The target is coenzyme PQQ synthesis protein D (PqqD) from Cecembia lonarensis.

Target sequence: MHKSIQKETMKVKAESVYRVQEERILFTELGDEGVIYDMGKNDYFSLNETYCSIFLKIRKGLGMAGIVQELVEEYAVDQATCEKEVRDVIQELMKRGFIHEVVA

Starting antibody Fv, numbered sequentially along each chain: VH: QVQLVESGGGVAQPGRSLRLSCAASGFVFIFHRMHWVRQAPGKGLEWVAGIKLKGTTKYYTDSVKGRFTISRDNSRSTLYLDINSLRAEDTAVYYCARAFYPDFISFFDLWGLGTLVTVSS VL: DIQVTQSPSSLSAFVGDRVTITCRASQGISNYLNWYQQKPGRAPKLLISSGNIRQRGVPSRFTASGSGTHFTLTISSLQPEDFATYYCQQTYRSILTAFGGGTKVDIK

Computed backbone of the complex, before any changes:
Amino acid sequence: MHKSIQKETMKVKAESVYRVQEERILFTELGDEGVIYDMGKNDYFSLNETYCSIFLKIRKGLGMAGIVQELVEEYAVDQATCEKEVRDVIQELMKRGFIHEVVA
Amino acid sequence: QVQLVESGGGVAQPGRSLRLSCAASGFVFIFHRMHWVRQAPGKGLEWVAGIKLKGTTKYYTDSVKGRFTISRDNSRSTLYLDINSLRAEDTAVYYCARAFYPDFISFFDLWGLGTLVTVSS
Amino acid sequence: DIQVTQSPSSLSAFVGDRVTITCRASQGISNYLNWYQQKPGRAPKLLISSGNIRQRGVPSRFTASGSGTHFTLTISSLQPEDFATYYCQQTYRSILTAFGGGTKVDIK
């Protein structure tokens, strides 16, 4: 039993599902924007309209593909470019520890 | 590939009007707050106006309120600045700038090359 | 209204010198301060965001520090390509913003 297990990279995949780190952060919606209180760092982070929209879609259970689909339909924007920007936002939210990827 | 391109600058007399345009490409325009920043010859940067994603919330520096109108057409990925009642002190290079929150702090991570407005009598 | 004041307004230095530029805010702005470089005839370029986060492609000789009301940008070893004007920008409110007066750096 000497099989090497390759660890999954930190890349955001189209089929990935995420969850909010509810035990670490408190989120407050302020109109189209939001504020996260990071209880572990005792610090506040502002979410602009774009970050807030994506964060809310994650919180209601959409994965990467679902988030992109809703944004493309809502704004009539190019799917490939939208996917790139959504991926960048998700990577930043994960880097900050506000969300995590869920393995099914 | 990712760029902002301003146009519409030129020479105008005091009291006249100009429309500046900024064409965005290579990114999802509607995801970003947009701004105009100007620079008079030999002077520093002056923030002029900003606009949120939907185009309904707009902000201006005091010296241009009532004369300038910022607007955006999200279907055309284009930002505008309508400059009315031009004054000599409006002479400047006008830059289009994209705001983004990758660190949850607003900063201008993409700028155009600017368009020159010259107001002369 | 939050005013930001840069000092000095200009300086001259030799290649290899350590250069420090100061930005002061009229009230506390946490770490909501950014630094830009502008070379003659060009658009400004973001160097450092959020008080100390260096942007991609910015040389490590550029560092920044501070929070609250007192901020600095340091070039640890001035190079010929660093001849430019540097601006700070406060962004304490998400859309309403202001720039400092600028610091022109000339190479002796």
């Amino acid at each position: 039993m000497h099989k090497s297990i390759q660890k999954e990279t930190m890349k955001v995949k189209a089929e990935s599902v995420y969850r909010v780190q509810e035990e670490r952060i408190l989120f407050t919606e302020l109109g189209d924007e939001g504020v996260i209180y990071d209880m572990g760092k005792n610090d506040y982070f502002s979410l602009n309209e774009t970050y807030c929209s994506i964060f809310l879609k994650i919180r209601k259970g959409l994965g990467m593909a679902g988030i992109v689909q809703e944004l493309v339909e809502e704004y009539a924007v190019d799917q490939a470019t939208c996917e790139k920007e959504v991926r960048d936002v998700i990577q930043e939210l994960m880097k900050r520890g506000f969300i995590h990827e869920v393995v099914a | 590939q990712v760029q902002l391109v301003e146009s519409g600058g030129g020479v105008a007399q005091p009291g006249r009007s100009l429309r500046l345009s900024c064409a965005a490409s290579g990114f999802v325009f509607i995801f970003h707050r947009m701004h105009w920043v100007r620079q008079a010859p030999g002077k520093g940067l002056e923030w002029v106006a900003g606009i949120k994603l939907k185009g309904t919330t707009k902000y201006y520096t005091d010296s241009v309120k009532g004369r300038f109108t910022i607007s955006r057409d999200n279907s055309r990925s284009t930002l505008y600045l309508d400059i009315n009642s031009l004054r000599a002190e409006d002479t400047a290079v006008y830059y289009c700038a994209r705001a983004f929150y990758p660190d949850f702090i607003s900063f201008f991570d993409l700028w155009g090359l600017g368009t020159l407005v010259t107001v002369s009598s | 209204d939050i005013q930001v004041t840069q000092s000095p307004s200009s300086l001259s230095a030799f290649v290899g010198d350590r250069v420090t530029i100061t930005c002061r805010a009229s009230q506390g702005i946490s770490n909501y301060l950014n630094w830009y470089q502008q070379k003659p005839g060009r658009a400004p370029k973001l160097l450092i965001s959020s008080g100390n986060i260096r942007q991609r492609g910015v040389p490590s000789r550029f560092t920044a520090s501070g929070s609250g009301t007192h901020f600095t940008l340091t070039i640890s070893s001035l190079q010929p390509e660093d001849f430019a004007t540097y601006y700070c920008q406060q962004t304490y409110r998400s859309i309403l913003t202001a720039f400092g007066g600028g610091t022109k750096v000339d190479i002796k």

All structures and outcomes described here are computed predictions, plausible but untested by experiment.

## Round 1

If heavy-chain F100Y+Y101D is engineered into the starting binder, the target is predicted to find it an essentially unchanged partner. Y100 hydrogen-bonds to target Y51, which F100 only grazes. D101 trades packing on target N48 and a backbone hydrogen bond to Y51 for hydrogen bonds to N48. Gains and losses may cancel, and the start remains the running best.

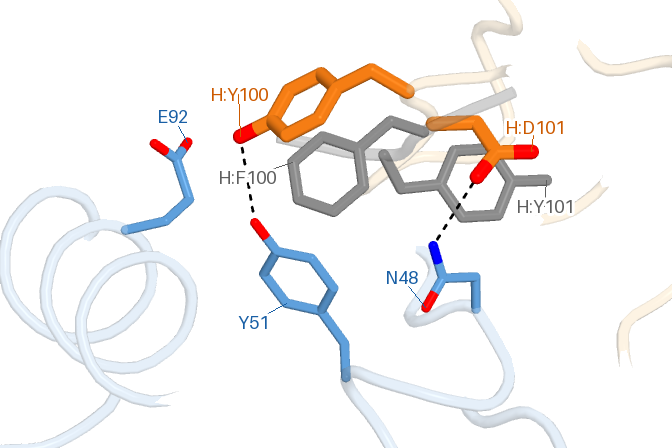
Heavy-chain F100Y+Y101D beside target N48, Y51 and E92, with old side chains gray, new ones orange and target residues blue. Here and below, any dashes link polar atoms that lie close in one sampled model; the text follows the consensus of the predictions, so the two can differ.

## Round 2

The heavy-chain I30V+P102G variant is modelled as roughly affinity-neutral and is set aside. The shorter V30 scarcely reaches target Y75, and G102, like the proline, makes only glancing contact. Heavy-chain D103 loses its salt bridge to target R96, a loss perhaps offset by heavy-chain Y101 repacking against target Y51 and V89.

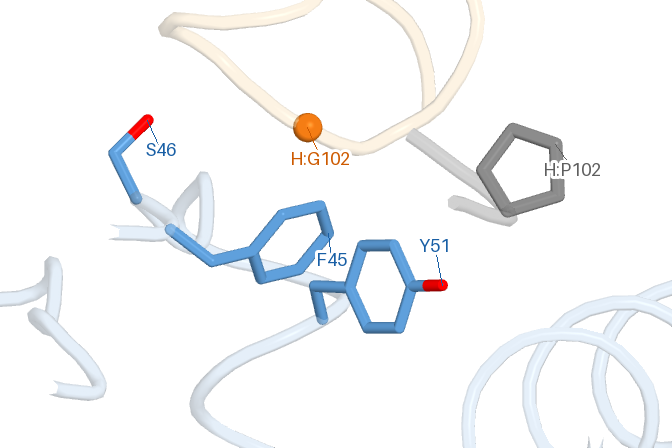
Heavy-chain P102G near target F45, S46 and Y51, with the old binder laid onto the new pose.

## Round 3

Heavy-chain F31I+R33I is predicted to hinder binding severely. In the running best, F31 lies against target T50, L71, Y75, C82 and E85, while R33 forms salt bridges with target E33 and E49. The variant cannot be placed reliably. Isoleucine supplies neither a broad ring nor a positive charge, and either loss could be responsible.

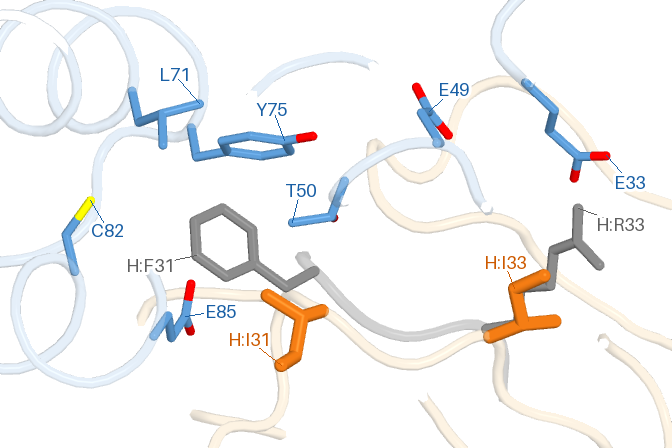
Heavy-chain F31I+R33I with target E33, E49, L71 and Y75.

## Round 4

When heavy-chain F27N+P102N is applied, binding is expected to weaken sharply. F27 only brushes target T81 and E85, and P102 skims target Y51, E92 and R96, yet no dependable complex emerges for the variant. Such faint contacts do not explain the loss; disturbed loop shapes might.

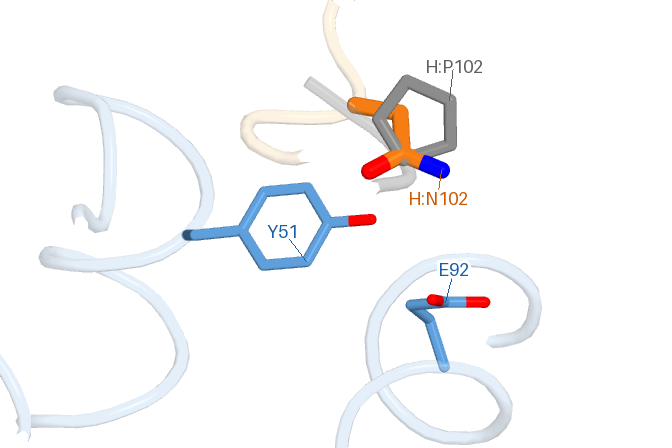
Heavy-chain P102N near target Y51 and E92.

## Round 5

Swapped into the running best, heavy-chain Y101N + light-chain Y32K boosts predicted binding, and both are carried forward. N101 preserves the tyrosine's contacts with target N48 and Y51, adding a hydrogen bond to the N48 backbone and packing on Y51. A compact amide seems to suit this polar spot. Light-chain K32, which grazes target Y44 where tyrosine has no lasting contact, may also contribute.

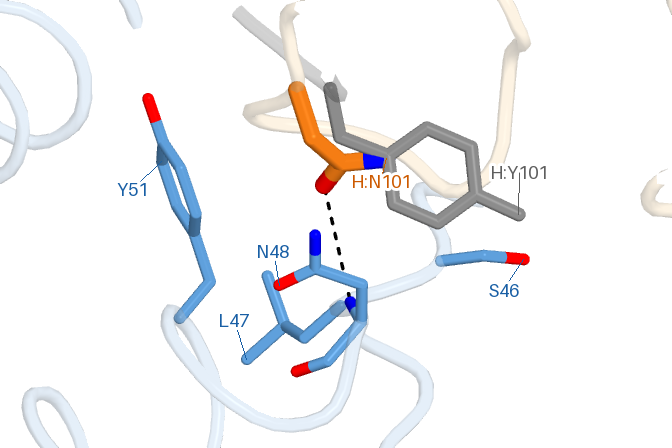
Heavy-chain Y101N beside target S46, L47, N48 and Y51.

## Round 6

With heavy-chain L53F + light-chain S50T built in, the target is expected to find the binder a looser partner. F53 rests on target E49 as leucine does, so its bulk earns no new contact, and T50 loses serine's faint touch on target R96. These small differences leave the cause unclear.

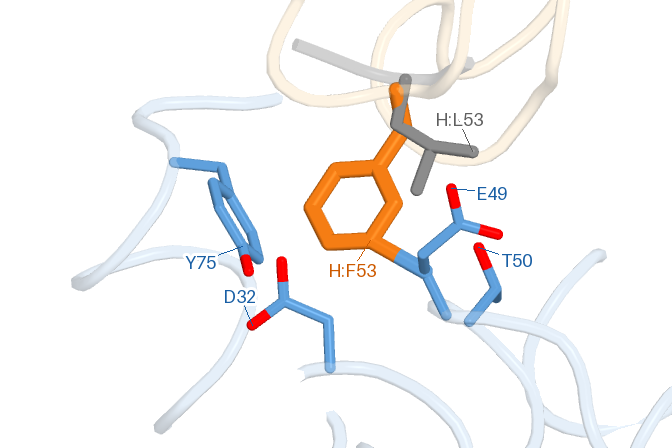
Heavy-chain L53F among target D32, E49, T50 and Y75.

## Round 7

The heavy-chain I30V+L53I variant is computed to be affinity-enhancing and becomes the running best. V30 maintains packing on target Y75. I53 still lies against target E49 and gains a backbone hydrogen bond to it, perhaps because branching near the main chain positions the loop favorably. Neither swap is tested alone, so the credit stays with the pair.

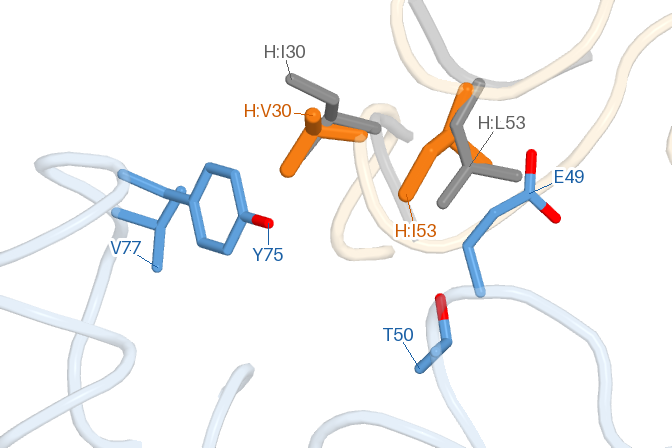
Heavy-chain I30V+L53I with target E49, T50, Y75 and V77.

## Round 8

For this binder, heavy-chain I53N+F100Y hinders modelled binding. N53 retains isoleucine's contacts with target E49, packs against N48 and hydrogen-bonds to T50, while Y100, like phenylalanine, merely skims target Y51. Stripping water from the amide may cost more than its new hydrogen bond returns.

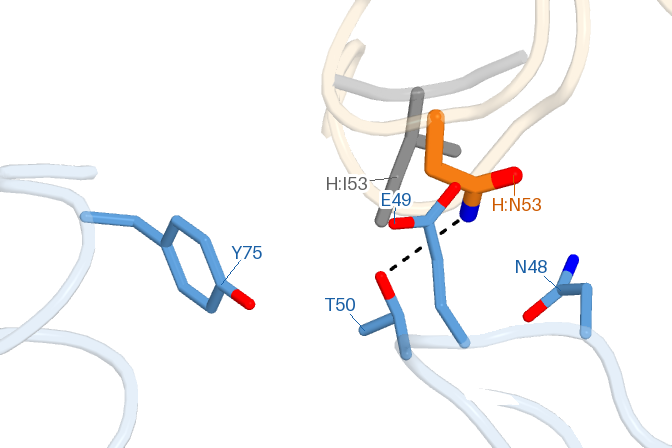
Heavy-chain I53N near target N48, E49 and T50.

## Round 9

When heavy-chain P102V + light-chain N52F is applied, binding is predicted to strengthen, and both swaps join the running best. P102 by now packs against target Y51 and E92, whereas V102 keeps only E92. Light-chain position 52 has no stable target contact before or after. Heavy-chain K54 gains packing on target D32, but the contacts explain little; replacing the rigid proline may let its loop settle better.

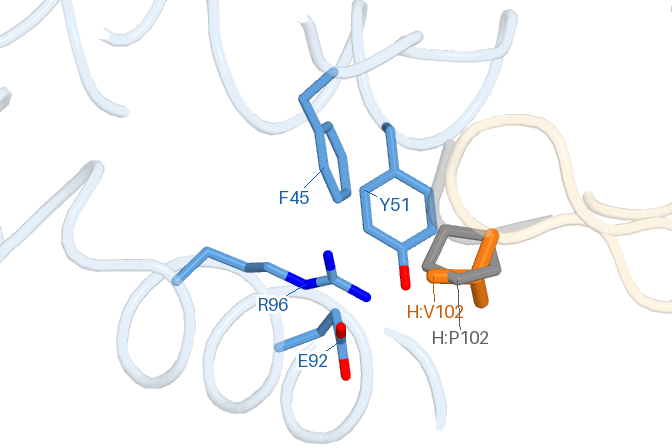
Heavy-chain P102V among target F45, Y51, E92 and R96.

## Round 10

Engineering in heavy-chain I53N+V102L makes the binder a looser predicted partner. N53 exchanges the backbone hydrogen bond to target E49 for bonds to N48 and T50, and L102 meets target E92 as valine does. The binder shifts, and heavy-chain F31 loses its backbone bond to target T50, suggesting that the new contacts displace better ones.

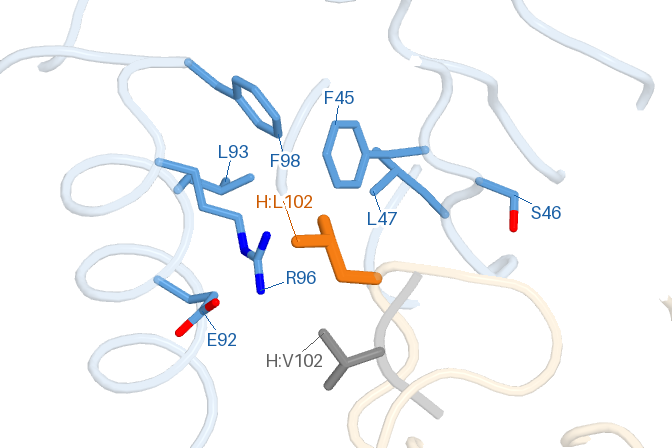
Heavy-chain V102L near target F45, E92, L93 and R96.

## Round 11

In the modelled complex, heavy-chain H32Y+I53N is affinity-reducing. Y32 keeps histidine's hydrogen bond to target E85 and adds packing there, while N53 adds a bond to target T50. Heavy-chain F31, however, loses its packing on target Y75 and C82, possibly nudged by its larger neighbor.

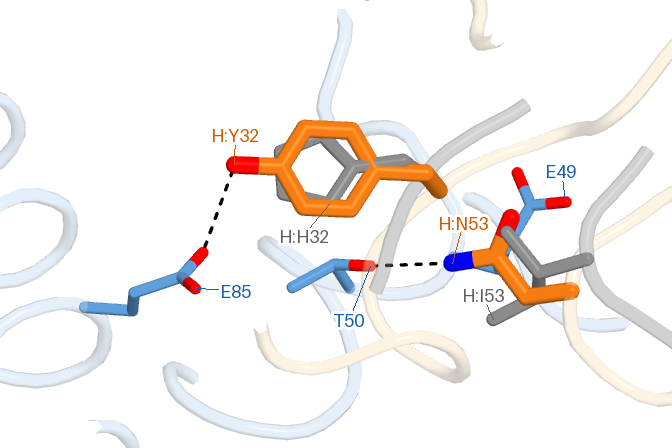
Heavy-chain H32Y+I53N with target E49, T50 and E85.

## Round 12

Heavy-chain V102L + light-chain S94G is expected to hinder binding. L102 reaches beyond target E92 to L47, Y51 and R96, while light-chain position 94 stays out of steady contact. Meanwhile heavy-chain K52, I53 and K54 give up some contacts with target E49 and D32. A closer fit in one loop may come at another's expense.

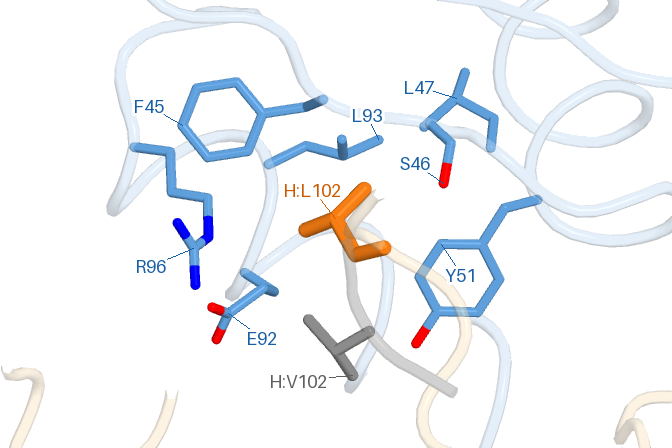
Heavy-chain V102L beside target L47, Y51, E92 and R96.

## Round 13

With heavy-chain I53N + light-chain T97W applied, predicted binding weakens greatly. N53 gains a hydrogen bond to target T50 but loses the backbone bond to E49. Neither residue at light-chain position 97 engages the target steadily, so contacts hardly account for the size of the drop. Tryptophan might crowd the antibody's own structure.

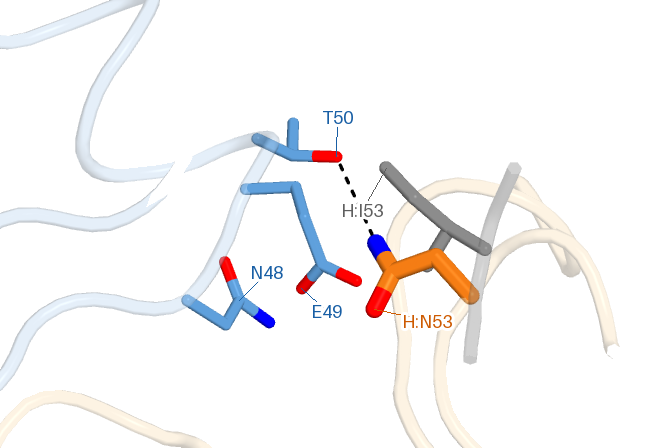
Heavy-chain I53N beside target N48, E49 and T50.

## Round 14

Swapped into the running best, heavy-chain F31V+D103S severely impairs computed binding. The swaps remove the ring that lies against target L71, Y75 and C82, along with an aspartate that now packs against target F45 and hydrogen-bonds to the S46 backbone. The variant's placement is too uncertain to assign new contacts.

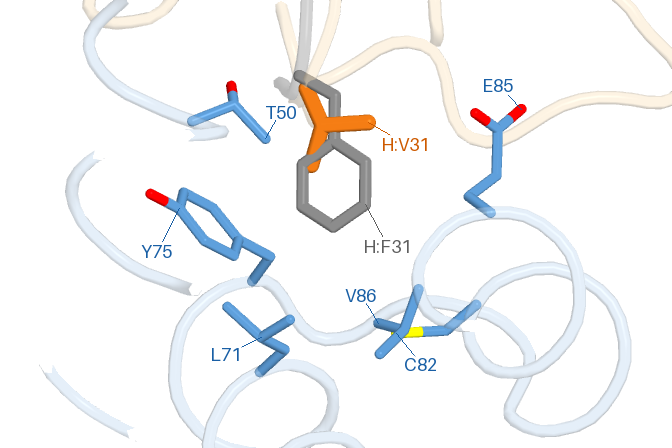
Heavy-chain F31V among target T50, L71, Y75 and C82.

## Round 15

If heavy-chain I53N+F108L is introduced, the target is predicted to find the binder a looser partner. Position 108 makes no lasting contact either way. N53 hydrogen-bonds to target N48 and T50, but its backbone bond to E49 disappears, as does that of heavy-chain F31 to target T50. The amide may compete with the existing network.

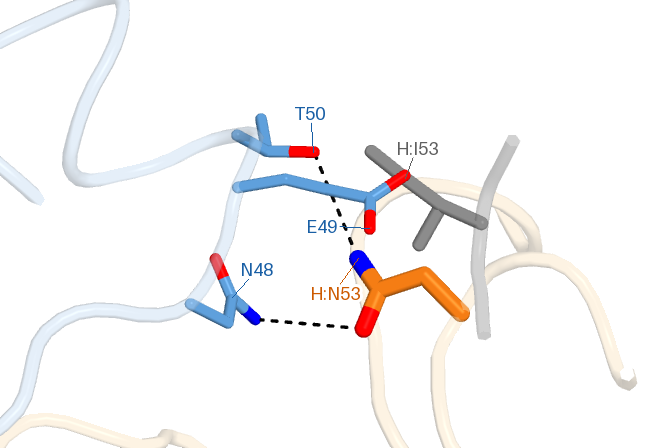
Heavy-chain I53N with target N48, E49 and T50.

## Round 16

The heavy-chain F27W+F31V variant is modelled as strongly affinity-reducing. W27, like phenylalanine, only brushes target T81 and E85. V31 holds on to target T50 and Y75 but loses L71, C82 and E85, and the binder shifts. Valine appears too short to span this patch, though W27 may share the blame.

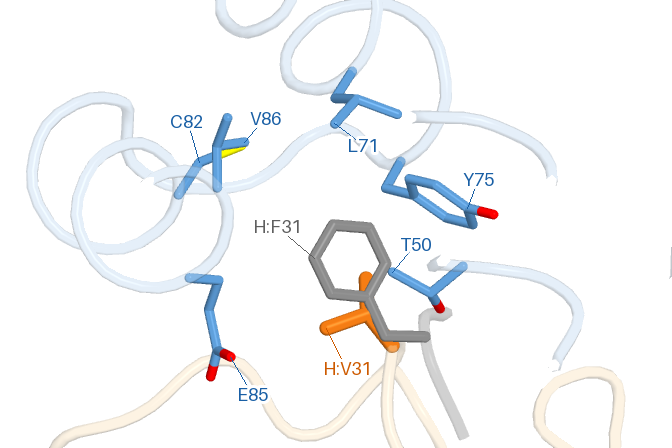
Heavy-chain F31V near target T50, L71, Y75, C82 and E85.

## Round 17

Heavy-chain F31I+F104L is predicted to hinder binding greatly. Aliphatic side chains replace both the F31 ring, set against target L71 and Y75, and the F104 ring, set against target F45 and S46. No trustworthy binding geometry results. Lost aromatic packing is a likely cause, but the two effects cannot be separated.

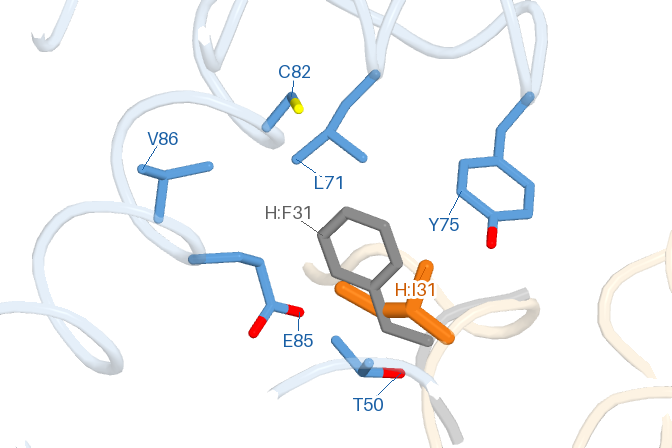
Heavy-chain F31I among target T50, L71, Y75 and C82.

## What the target wants

The best design overall is that of round 9, with far better predicted binding than the start. It carries heavy-chain I30V+L53I+Y101N+P102V and light-chain Y32K+N52F.

Final sequence: VH: QVQLVESGGGVAQPGRSLRLSCAASGFVFVFHRMHWVRQAPGKGLEWVAGIKIKGTTKYYTDSVKGRFTISRDNSRSTLYLDINSLRAEDTAVYYCARAFNVDFISFFDLWGLGTLVTVSS VL: DIQVTQSPSSLSAFVGDRVTITCRASQGISNKLNWYQQKPGRAPKLLISSGFIRQRGVPSRFTASGSGTHFTLTISSLQPEDFATYYCQQTYRSILTAFGGGTKVDIK

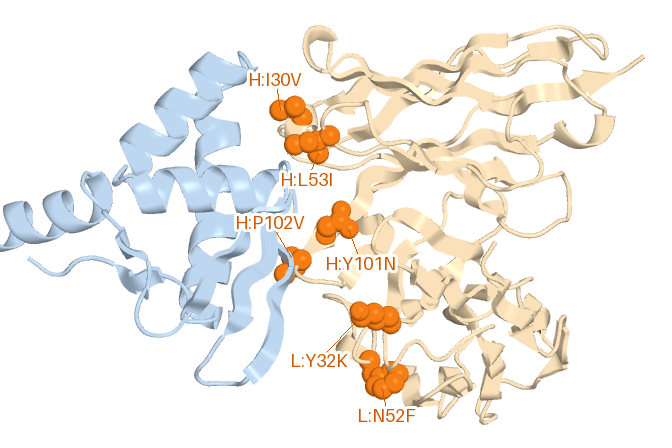
The whole final complex, with the target pale blue, the binder pale orange and side chains that differ from the start as orange spheres.

The predictions favor an interface carried by the heavy chain. In its first loop, they favor aromatic F31 against the target's L71, Y75 and C82 patch, flanked by small hydrophobic V28 and V30, with H32 hydrogen-bonding to target E85. Positively charged heavy-chain R33, K52 and K54 complement the target's acidic D32, E33 and E49, and branched, nonpolar heavy-chain I53 offers that E49 both packing and a backbone bond.

In the third heavy-chain loop, they favor a small amide at 101 against target N48, compact valine at 102 against target E92, and D103 and F104 along target F45 and S46.

They disfavor smaller aliphatic residues at heavy-chain position 31, asparagine at 53 and leucine at 102, although each lesson rests on paired swaps. Added contacts do not ensure better predicted binding, particularly when they cost established packing or backbone hydrogen bonds.